# Redesigning a minibinder for holo-[acyl-carrier-protein] synthase

The target is holo-[acyl-carrier-protein] synthase from Gammaproteobacteria.

Target sequence: MIHGIGTDIVDIRRIQSAVDQFGDRFPARILGQNELTQYGLLSNSGKARFLAKRFSLKEAAAKALGTGFRNGVILKNFNLSHDELGKPLLRLSGKAREIAQANGVNESHVSLSDEKNYTVAYVIMTT

Starting binder sequence: MDLKDVSIEVFFDKDGFLHVILKDKDGKVIDKSVVPSVSPKSDPKDILRVIKEDSKKLIEKYLSS

Predicted complex (target, then binder):
């Protein structure tokens, strides 16, 4: 059964502008600690694209959950990882995990369109 | 065109048809796709593939207009 579907579009150039203006405080608001470690190893253009992917995915995931970033659900509750074959996997923690469990959500399906100047994330949560 | 103020909304209607809708900042429909080839009971991977394909078509058409 489908619990919810979420999508989000992010303009990479606006992410780049935010990184340029706010420095390290901007990624620290979006990324968890393991993601921040990966982020720190990237070039400036790679950093903007990495952030755009994570931000769009976390926005889409919050929409799919049905909460947005309300009722204690925060960006860091959503974490993107990859399996051994490079398939993207979404892990929920904190309040987002609690809400997902309460609703019987047992799997999240994610995909990304990664274009020159924008990224789009797509999330389906299933019971 | 500019993606600053556009969003995509995706849902299954009560008849089980998938809607992929491009909206402006005010929620007004710019363009849409209604897809009969998947249902809420379809494999989620197939639903994702269709959402991605149709979203890309809508965005590319918008950017080229």
């Amino acid at each position: 059964m489908i619990h919810g579907i979420g999508t989000d579009i992010v303009d990479i150039r606006r992410i780049q502008s935010a990184v340029d203006q706010f420095g390290d405080r901007f990624p620290a608001r979006i990324l968890g600690q393991n993601e921040l470690t990966q982020y720190g190893l990237l070039s400036n253009s790679g950093k903007a694209r990495f952030l755009a992917k994570r931000f769009s995915l976390k926005e889409a995931a919050a929409k799919a959950l049905g909460t947005g970033f309300r009722n204690g659900v925060i960006l860091k509750n959503f974490n993107l990882s990859h399996d051994e074959l490079g398939k993207p996997l979404l892990r929920l923690s904190g309040k987002a995990r609690e809400i997902a469990q309460a609703n019987g959500v047992n799997e999240s399906h994610v995909s990304l369109s990664d274009e020159k100047n924008y990224t789009v994330a797509y999330v389906i949560m299933t019971t | 065109m500019d993606l600053k103020d556009v969003s995509i909304e995706v849902f299954f209607d009560k008849d089980g048809f998938l809607h992929v809708i491009l909206k402006d900042k005010d929620g007004k429909v710019i363009d849409k796709s209604v897809v009969p080839s998947v249902s809420p009971k379809s494999d989620p991977k197939d639903i994702l593939r269709v959402i991605k394909e149709d979203s890309k078509k809508l965005i590319e058409k918008y950017l080229s207009s």

However plausible they look, the structures and binding effects below are all computed predictions, not measurements.

## Round 1: Met1Lys/Val10Ala/Lys56Leu

In the starting binder, loop residue Met1 has no lasting contact with the target. Val10, on the first strand, rests against the target's Ile5, and Lys56, on the helix, forms a salt bridge with the target's Glu115.

The Met1Lys/Val10Ala/Lys56Leu variant is predicted to bind better, and it becomes the parent sequence. Leu56 lies against the target's Ser113, Glu115 and Tyr118, Ala10 only grazes the target's Ile5 and Thr7, and Lys1 stays free. The binder's Glu60 now sits near the target's like-charged Glu115. Leucine's packing may make up for the lost salt bridge, but the gain can't be assigned to any one change.

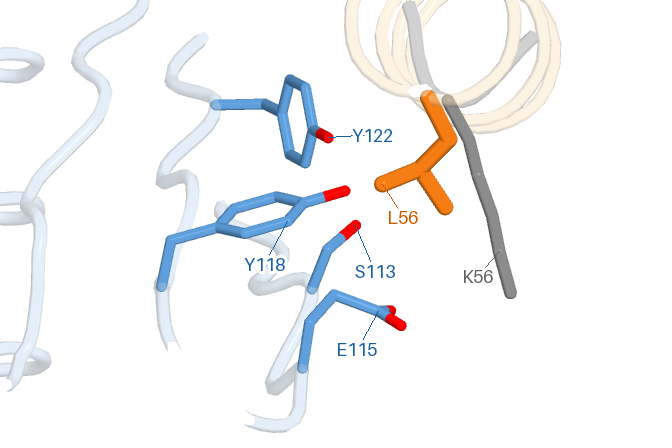
Lys56Leu, with the old side chain in gray, the new one in orange, and the target's Ser113, Glu115, Tyr118 and Tyr122 in blue. Only one of the repeated predictions is pictured each time, with dashes for its possible hydrogen bonds; the text goes by what most predictions agree on, which may be fewer bonds.

## Round 2: Leu3Met/Phe12Met/Leu48Phe

All three changes replace hydrophobic interface residues. The binder's Leu3, in a loop, touches the target's Ile9 and Tyr118, and Phe12, on the first strand, covers the target's Ile2 and Ile5. Leu48, on the helix, sits among the target's His109, Val110, Tyr122 and Ile124.

The predicted effect on binding is a large decrease, so the parent sequence stays. The variant can't be placed reliably on the target, leaving no new contacts to inspect. A phenyl ring may be too bulky at position 48, though either methionine could also be responsible.

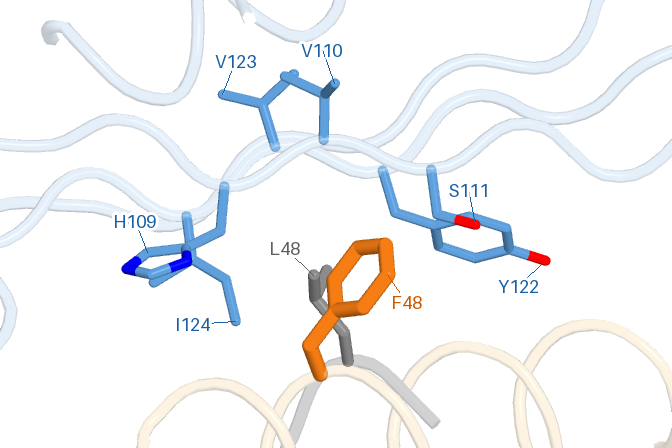
Leu48Phe beside the target's His109, Val110, Ser111, Tyr122 and Ile124.

## Round 3: Leu3Ile/Ser55Phe/Leu56Tyr

The binder's Leu3 meets the target's Ile9 and Tyr118. Along the helix, Ser55 lies against the target's Tyr122, and Leu56 against the target's Ser113, Glu115 and Tyr118.

Put simply, these changes are expected to make the binder stick far less tightly, and they are dropped. No trustworthy bound arrangement emerges. Two adjacent aromatic rings might hold the helix away from the target's strands, but that is a guess from size alone.

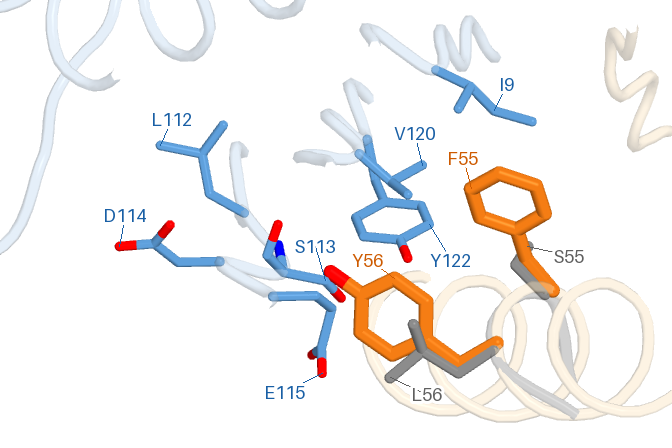
Leu56Tyr and Ser55Phe, overlaid on the parent's pose, near target residues including Ser113, Glu115, Val120 and Tyr122.

## Round 4: Lys4Asp

The binder's Lys4, in the N-terminal loop, leans on the target's Arg14, putting two positive charges together.

The Lys4Asp variant is predicted to be better able to bind, and it becomes the parent sequence. Asp4 still touches the target's Arg14 and now forms a salt bridge with it. Since this change comes alone, it gets the credit. Turning repulsion into attraction probably outweighs the cost of bringing a negative charge near the target's Asp11.

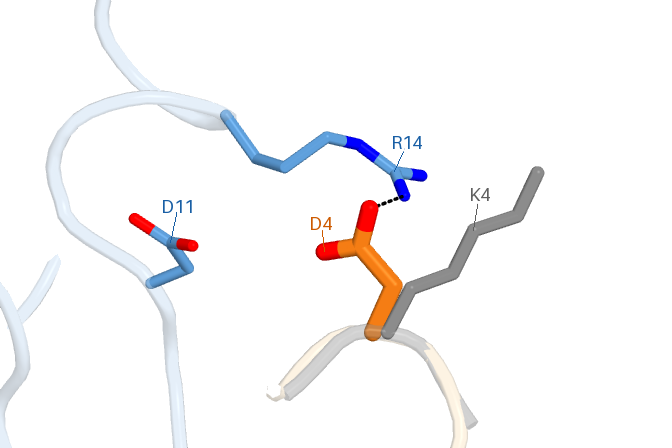
Lys4Asp with the target's Asp11 and Arg14.

## Round 5: Val38Ile

Val38 sits in a binder loop and makes no consistent contact with the target.

The computed effect of Val38Ile on binding is essentially nil, and the parent sequence is kept. Ile38 doesn't engage the target either, so its extra carbon presumably has nothing to add. The binder's Lys52 loses its packing against the target's Ser113, at no evident cost.

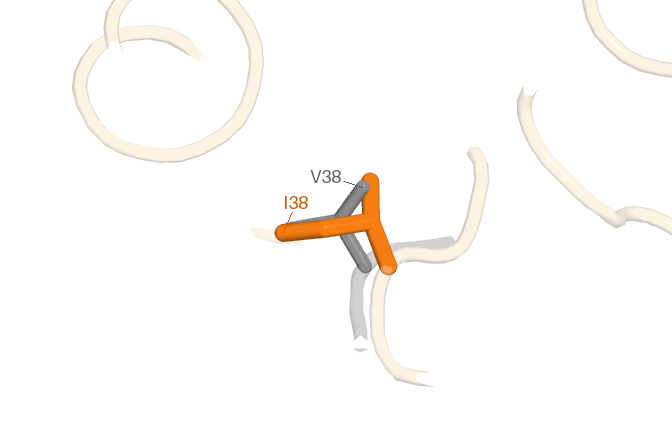
Val38Ile, with no target residue near enough to draw.

## Round 6: Asp4Glu/Ala10Gly/Leu63Phe

The binder's Asp4 pairs with the target's Arg14, and Ala10 brushes the target's Ile5 and Thr7. Leu63, near the end of the helix, rests on the target's Tyr118.

In short, the modelled binder holds on much less tightly, so these changes go no further. Glu4 keeps the salt bridge and Gly10 remains a marginal contact, while Phe63 leaves the target. The binder's Leu56 and Phe12 lose the target's Tyr118 and Ile2, respectively, and Leu3 shifts from the target's Ile9 to Asp11. With the charge pair intact, the likelier culprits are glycine loosening the strand and phenylalanine fitting poorly.

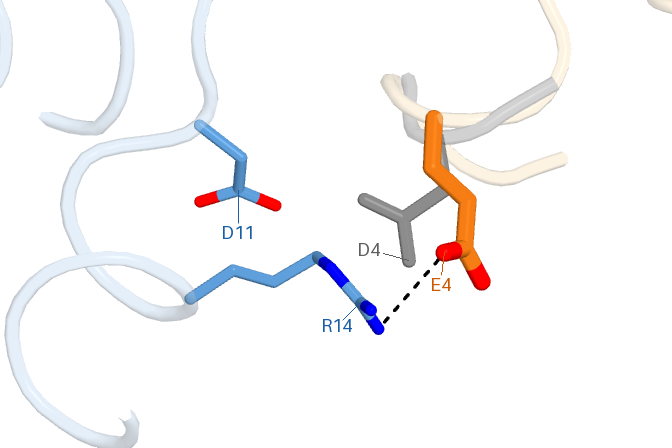
Asp4Glu with the target's Asp11 and Arg14.

## Round 7: Ser7Asn/Pro40Leu/Leu48Glu

Ser7, on the binder's first strand, just reaches the target's Ile9, and loop residue Pro40 just reaches the target's Ile2. Leu48 nestles among the target's His109, Val110, Ser111, Tyr122 and Ile124.

This variant is predicted to be far less able to bind and is discarded. It does gain contacts: Asn7 hydrogen-bonds to the target's Asp8 and Ile9 backbone, and Leu40 settles on the target's Ile2. However, Glu48 retains only the target's Ser111, to which it hydrogen-bonds, and the binder's Lys45 approaches the target's like-charged Lys87. The new contacts probably can't repay the hydrophobic packing lost at position 48.

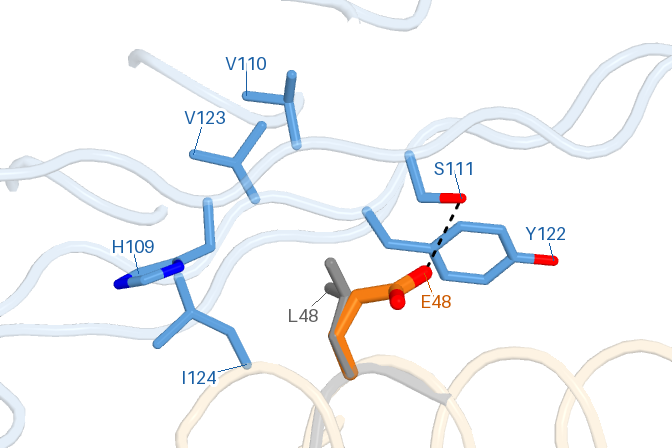
Leu48Glu beside the target's His109, Val110, Ser111, Tyr122 and Ile124.

## Round 8: Asp4Thr/Leu48Glu/Lys52Glu

The binder's Asp4 bridges to the target's Arg14, and Leu48 fills the patch around the target's Tyr122 and Ile124. One helical turn along, Lys52 hydrogen-bonds to the target's Ser111 and Leu112 backbone while lying against its Ser113 and Tyr122.

The prediction for binding is a steep decrease, and the parent sequence stands. There is no dependable model of this complex. Plausibly the losses add up: threonine can't form the salt bridge, Glu48 puts charge on a largely nonpolar patch, and Glu52 can't donate hydrogen bonds as lysine does.

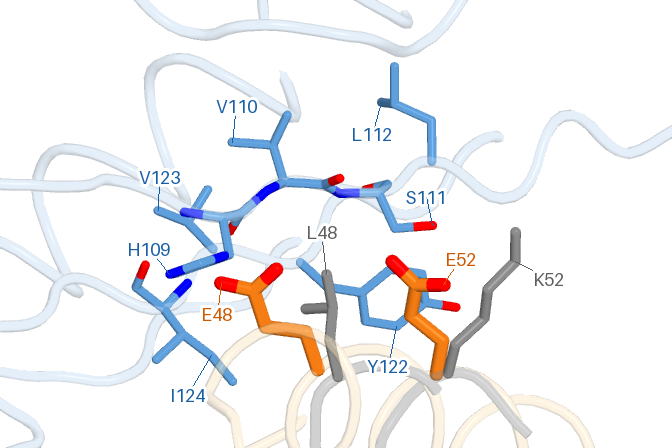
Leu48Glu and Lys52Glu, overlaid on the parent's pose, near the target's His109, Ser111, Leu112, Tyr122 and Ile124.

## Round 9: Asp43Glu

The binder's Asp43 lies in the loop just before the helix, with no regular partner on the target.

Put simply, Asp43Glu is expected to leave the binder sticking much as before, and it isn't kept. Glu43 carries the same charge and also stays off the target, which likely explains the result. Neighboring Pro44 loses touch with the target's Thr126 without an apparent penalty.

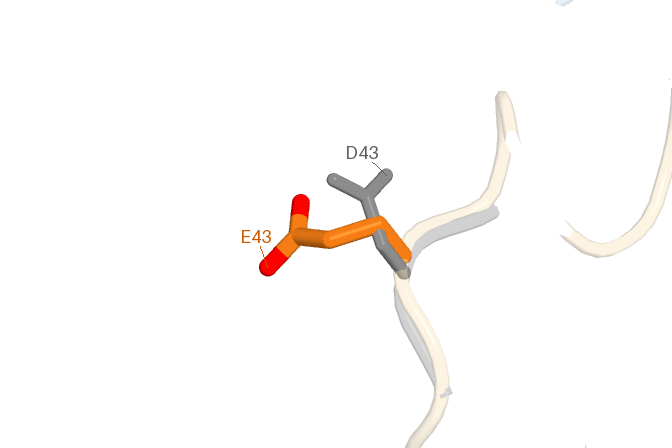
Asp43Glu, with no target residue within drawing range.

## Round 10: Asp4Lys/Leu56Ala/Lys57Arg

The binder's Asp4 supplies the salt bridge to the target's Arg14, and Leu56 covers the target's Ser113, Glu115 and Tyr118. Its helix neighbor Lys57 has no stable target contact.

The variant is predicted to bind much more weakly and is set aside. None of the three new side chains keeps hold of the target. Round 4 suggests that returning to Lys4 accounts for part of the drop, and Ala56 is probably too short to reach leucine's partners. The binder's Glu60 is no longer near the target's Glu115, but any relief from that repulsion falls short.

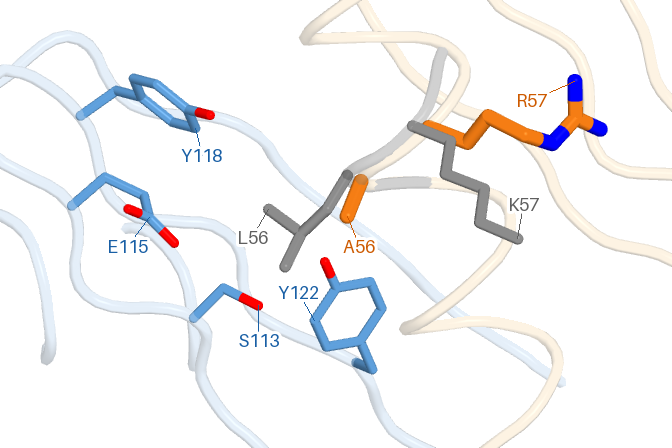
Leu56Ala and Lys57Arg with the target's Ser113, Glu115, Tyr118 and Tyr122.

## Round 11: Leu3Val/Leu48Val/Glu60Leu

The binder's Leu3 touches the target's Ile9 and Tyr118, while Leu48 spans the target's His109, Val110, Ser111, Tyr122 and Ile124. Glu60, on the helix, hydrogen-bonds to the target's Tyr118, close to its Glu115.

The computed effect on binding is a decrease, so the parent sequence remains. Val3 keeps leucine's partners and adds the target's Asp11, and the binder's Asp2 gains a salt bridge with the target's Arg13. But Val48 reaches only the target's His109 and Ile124, and Leu60 merely skims the target's Tyr118. The binder's Lys52 and Leu56 also lose the target's Ser113 and Tyr118, respectively. Thinner contact along the helix seems the best explanation.

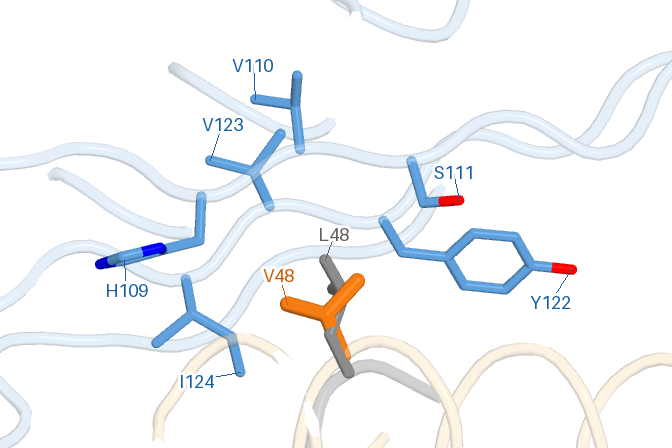
Leu48Val beside the target's His109, Val110, Ser111, Tyr122 and Ile124.

## Round 12: Glu53Lys/Ser55Ala/Leu56Ala

These positions all lie on the binder's helix. Glu53 has no lasting target contact, Ser55 meets the target's Tyr122, and Leu56 meets the target's Ser113, Glu115 and Tyr118.

In plain terms, the binder is predicted to stick less tightly, and the changes are dropped. Lys53 stays free and Ala55 keeps serine's contact, but Ala56 no longer reaches the target. The binder's Ile59 also loses the target's Ile9, and Glu60 loses its hydrogen bond to the target's Tyr118. As in round 10, shortening residue 56 is a reasonable suspect, though it isn't isolated.

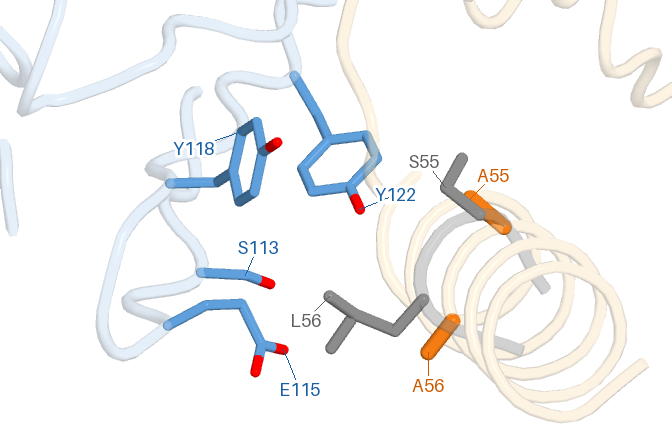
Leu56Ala and Ser55Ala with the target's Ser113, Glu115, Tyr118 and Tyr122.

## Round 13: Ile47Thr/Ile51Val/Lys52Leu

On the binder's helix, Ile47 contacts the target's Ile124, and Ile51 contacts the target's Ile5 and Tyr122. Lys52 supplies the hydrogen bonds to the target's Ser111 and Leu112 backbone.

This variant is expected to be far less able to bind, and the parent sequence is retained. Its position on the target is too uncertain to read contacts from. Leucine can't make lysine's side-chain hydrogen bonds, and the other two changes trim hydrophobic surface, so any of the three could contribute.

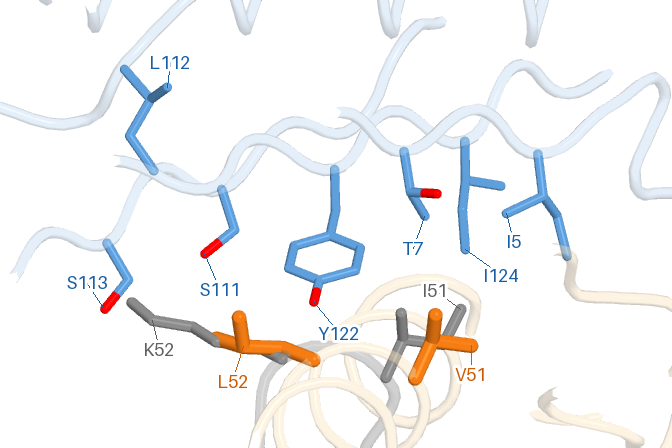
Lys52Leu and Ile51Val near target residues including Ile5, Ser111, Leu112 and Tyr122.

## Round 14: Glu53Lys

This change from round 12 now appears alone, reversing the charge of a binder helix residue that has no firm contact with the target.

The predicted shift in binding is negligible, and the parent sequence keeps Glu53. Lys53 finds no partner on the target either. That suggests the loss in round 12 comes from one or both alanines.

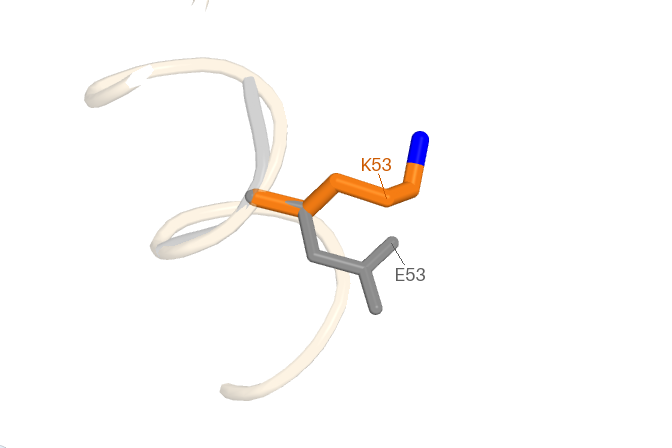
Glu53Lys, with no target residue close enough to show.

## Round 15: Glu9Val/Phe17Lys/Lys45Glu

Glu9, on the binder's first strand, lightly touches the target's Thr7, while Phe17, on the second strand, has no sustained target contact. Lys45, early in the helix, grazes the target's Lys87 and His109.

Put simply, these changes are predicted to make the binder stick more tightly, and all three enter the parent sequence. Glu45 forms a salt bridge with the target's Lys87 and a hydrogen bond with its His109. Val9 remains marginal and Lys17 stays off the target. Charge matching at position 45 is the likeliest reason, echoing round 4, although the other changes can't be excluded.

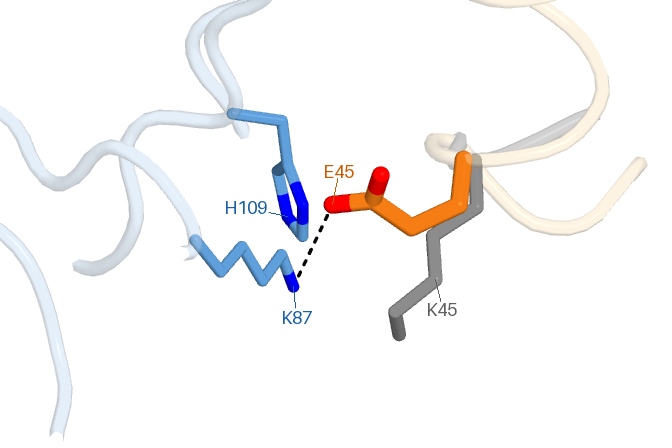
Lys45Glu with the target's Lys87 and His109.

## Round 16: Pro44Gln/Lys52Ile/Leu56Tyr

Pro44 starts the binder's helix against the target's His109 and Thr126. Lys52 hydrogen-bonds to the target's Ser111 and Leu112 backbone, and Leu56 lies over the target's Ser113, Glu115 and Tyr118.

The variant is computed to be much less able to bind and isn't carried forward. It yields no convincing complex, so contacts can't explain the result. It does share features with earlier large losses: removal of the hydrogen-bond donor at position 52, as in rounds 8 and 13, and tyrosine at position 56, as in round 3.

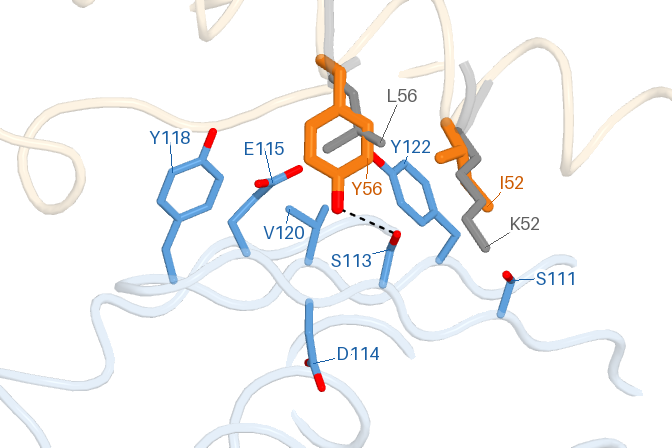
Leu56Tyr and Lys52Ile near target residues including Ser111, Ser113, Glu115, Tyr118 and Tyr122.

## Round 17: Leu56Lys

This change restores the starting residue at binder position 56, where leucine contacts the target's Ser113, Glu115 and Tyr118.

Predicted binding shows no real change, so Leu56 stays. Lys56 touches the target's Ser113 and regains the salt bridge with its Glu115. Elsewhere, the binder's Glu45 gains packing against the target's His109, Lys52 loses the target's Ser113, and Glu60 loses its hydrogen bond to the target's Tyr118. Charge pairing and hydrophobic packing appear about equally useful at position 56, so the gain in round 1 may owe something to the other two changes.

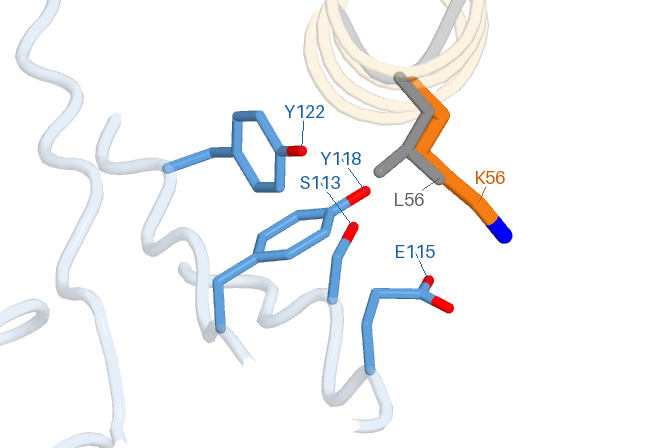
Leu56Lys with the target's Ser113, Glu115, Tyr118 and Tyr122.

## Round 18: Pro40Glu

Pro40, in a binder loop, makes only glancing contact with the target's Ile2.

In short, Pro40Glu is expected to leave the binder holding on about as well as before, and the parent sequence is unchanged. Glu40 is just as peripheral, which probably explains why its charge is tolerated. The binder's Glu45 adds packing against the target's His109, with no clear benefit.

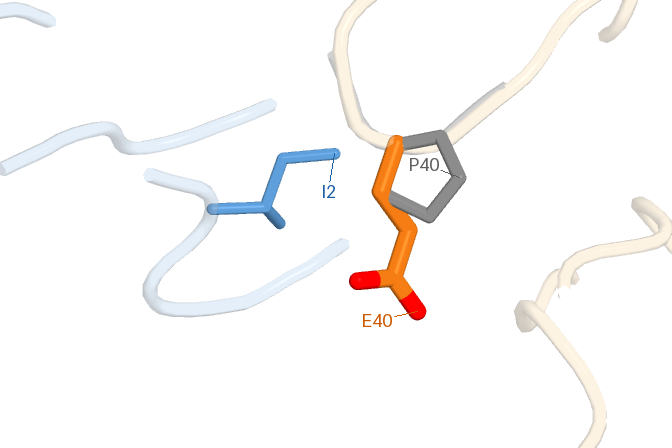
Pro40Glu with the target's Ile2.

## Round 19: Asp4Glu/Val9Ile/Lys52Arg

The binder's Asp4 pairs with the target's Arg14, and Val9 brushes the target's Thr7. Lys52 hydrogen-bonds to the target's Ser111 and Leu112 backbone and rests against its Ser113 and Tyr122.

This variant is predicted to be about as able to bind as the parent sequence, which stays. Glu4 keeps the salt bridge, and Ile9 remains marginal. Arg52 preserves the backbone hydrogen bond and the contact with the target's Tyr122, while hydrogen-bonding to the target's Ser113 in place of Ser111. Each replacement seems to conserve the chemistry its position needs.

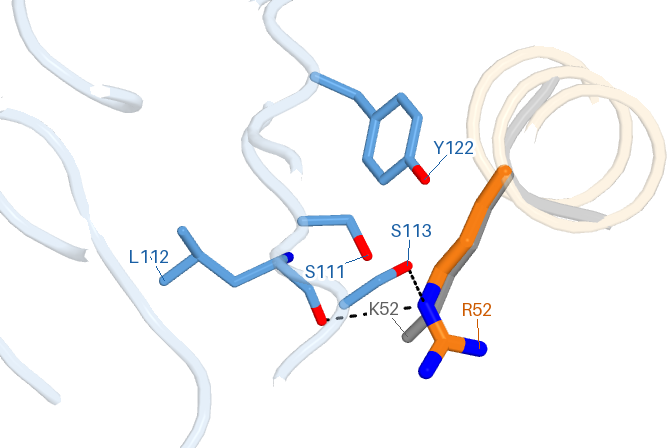
Lys52Arg with the target's Ser111, Leu112, Ser113 and Tyr122.

## The final design and what the target wants

The best design is the one from round 15, which is predicted to bind far better than the starting binder. It carries Met1Lys/Lys4Asp/Glu9Val/Val10Ala/Phe17Lys/Lys45Glu/Lys56Leu.

Final binder sequence: KDLDDVSIVAFFDKDGKLHVILKDKDGKVIDKSVVPSVSPKSDPEDILRVIKEDSLKLIEKYLSS

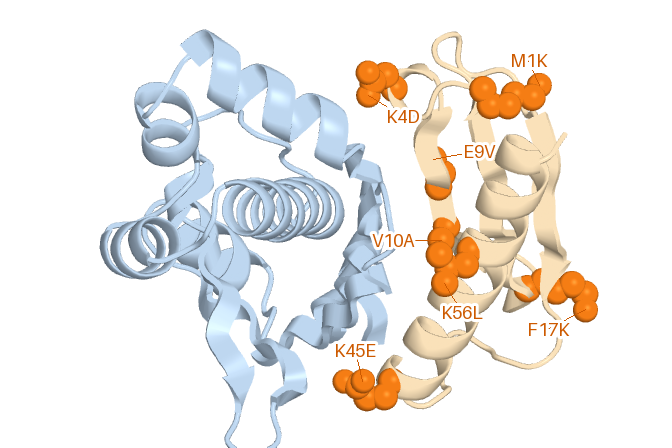
The whole final complex, with the target in pale blue, the binder in pale orange, and side chains that differ from the start as orange spheres.

The predictions favor a largely aliphatic helix face laid across the target's strands. The binder's Ile47, Leu48 and Ile51 cover the area around the target's Tyr122 and Ile124, while Leu56, Ile59 and Leu63 join loop residue Leu3 around the target's Tyr118. Alongside, the binder's Ile8 makes a backbone hydrogen bond to the target's Thr7, and Phe12 covers the target's Ile2 and Ile5.

Around that core, they favor matched polar groups: an acidic residue at binder position 4 for the target's Arg14, probably another at position 45 for the target's Lys87, and a long hydrogen-bond donor, lysine or arginine, at position 52 for the target's Leu112 backbone. Binder position 56 accepts leucine or lysine, and the single changes at positions 38, 40, 43 and 53 make little difference.

The predictions disfavor lysine at binder position 4. They also disfavor variants with a smaller, charged or aromatic residue in place of Leu48, no side-chain donor at position 52, phenylalanine at 55, or alanine or tyrosine at 56. Those changes always come with others, so treat each as a warning whose individual cost is unknown.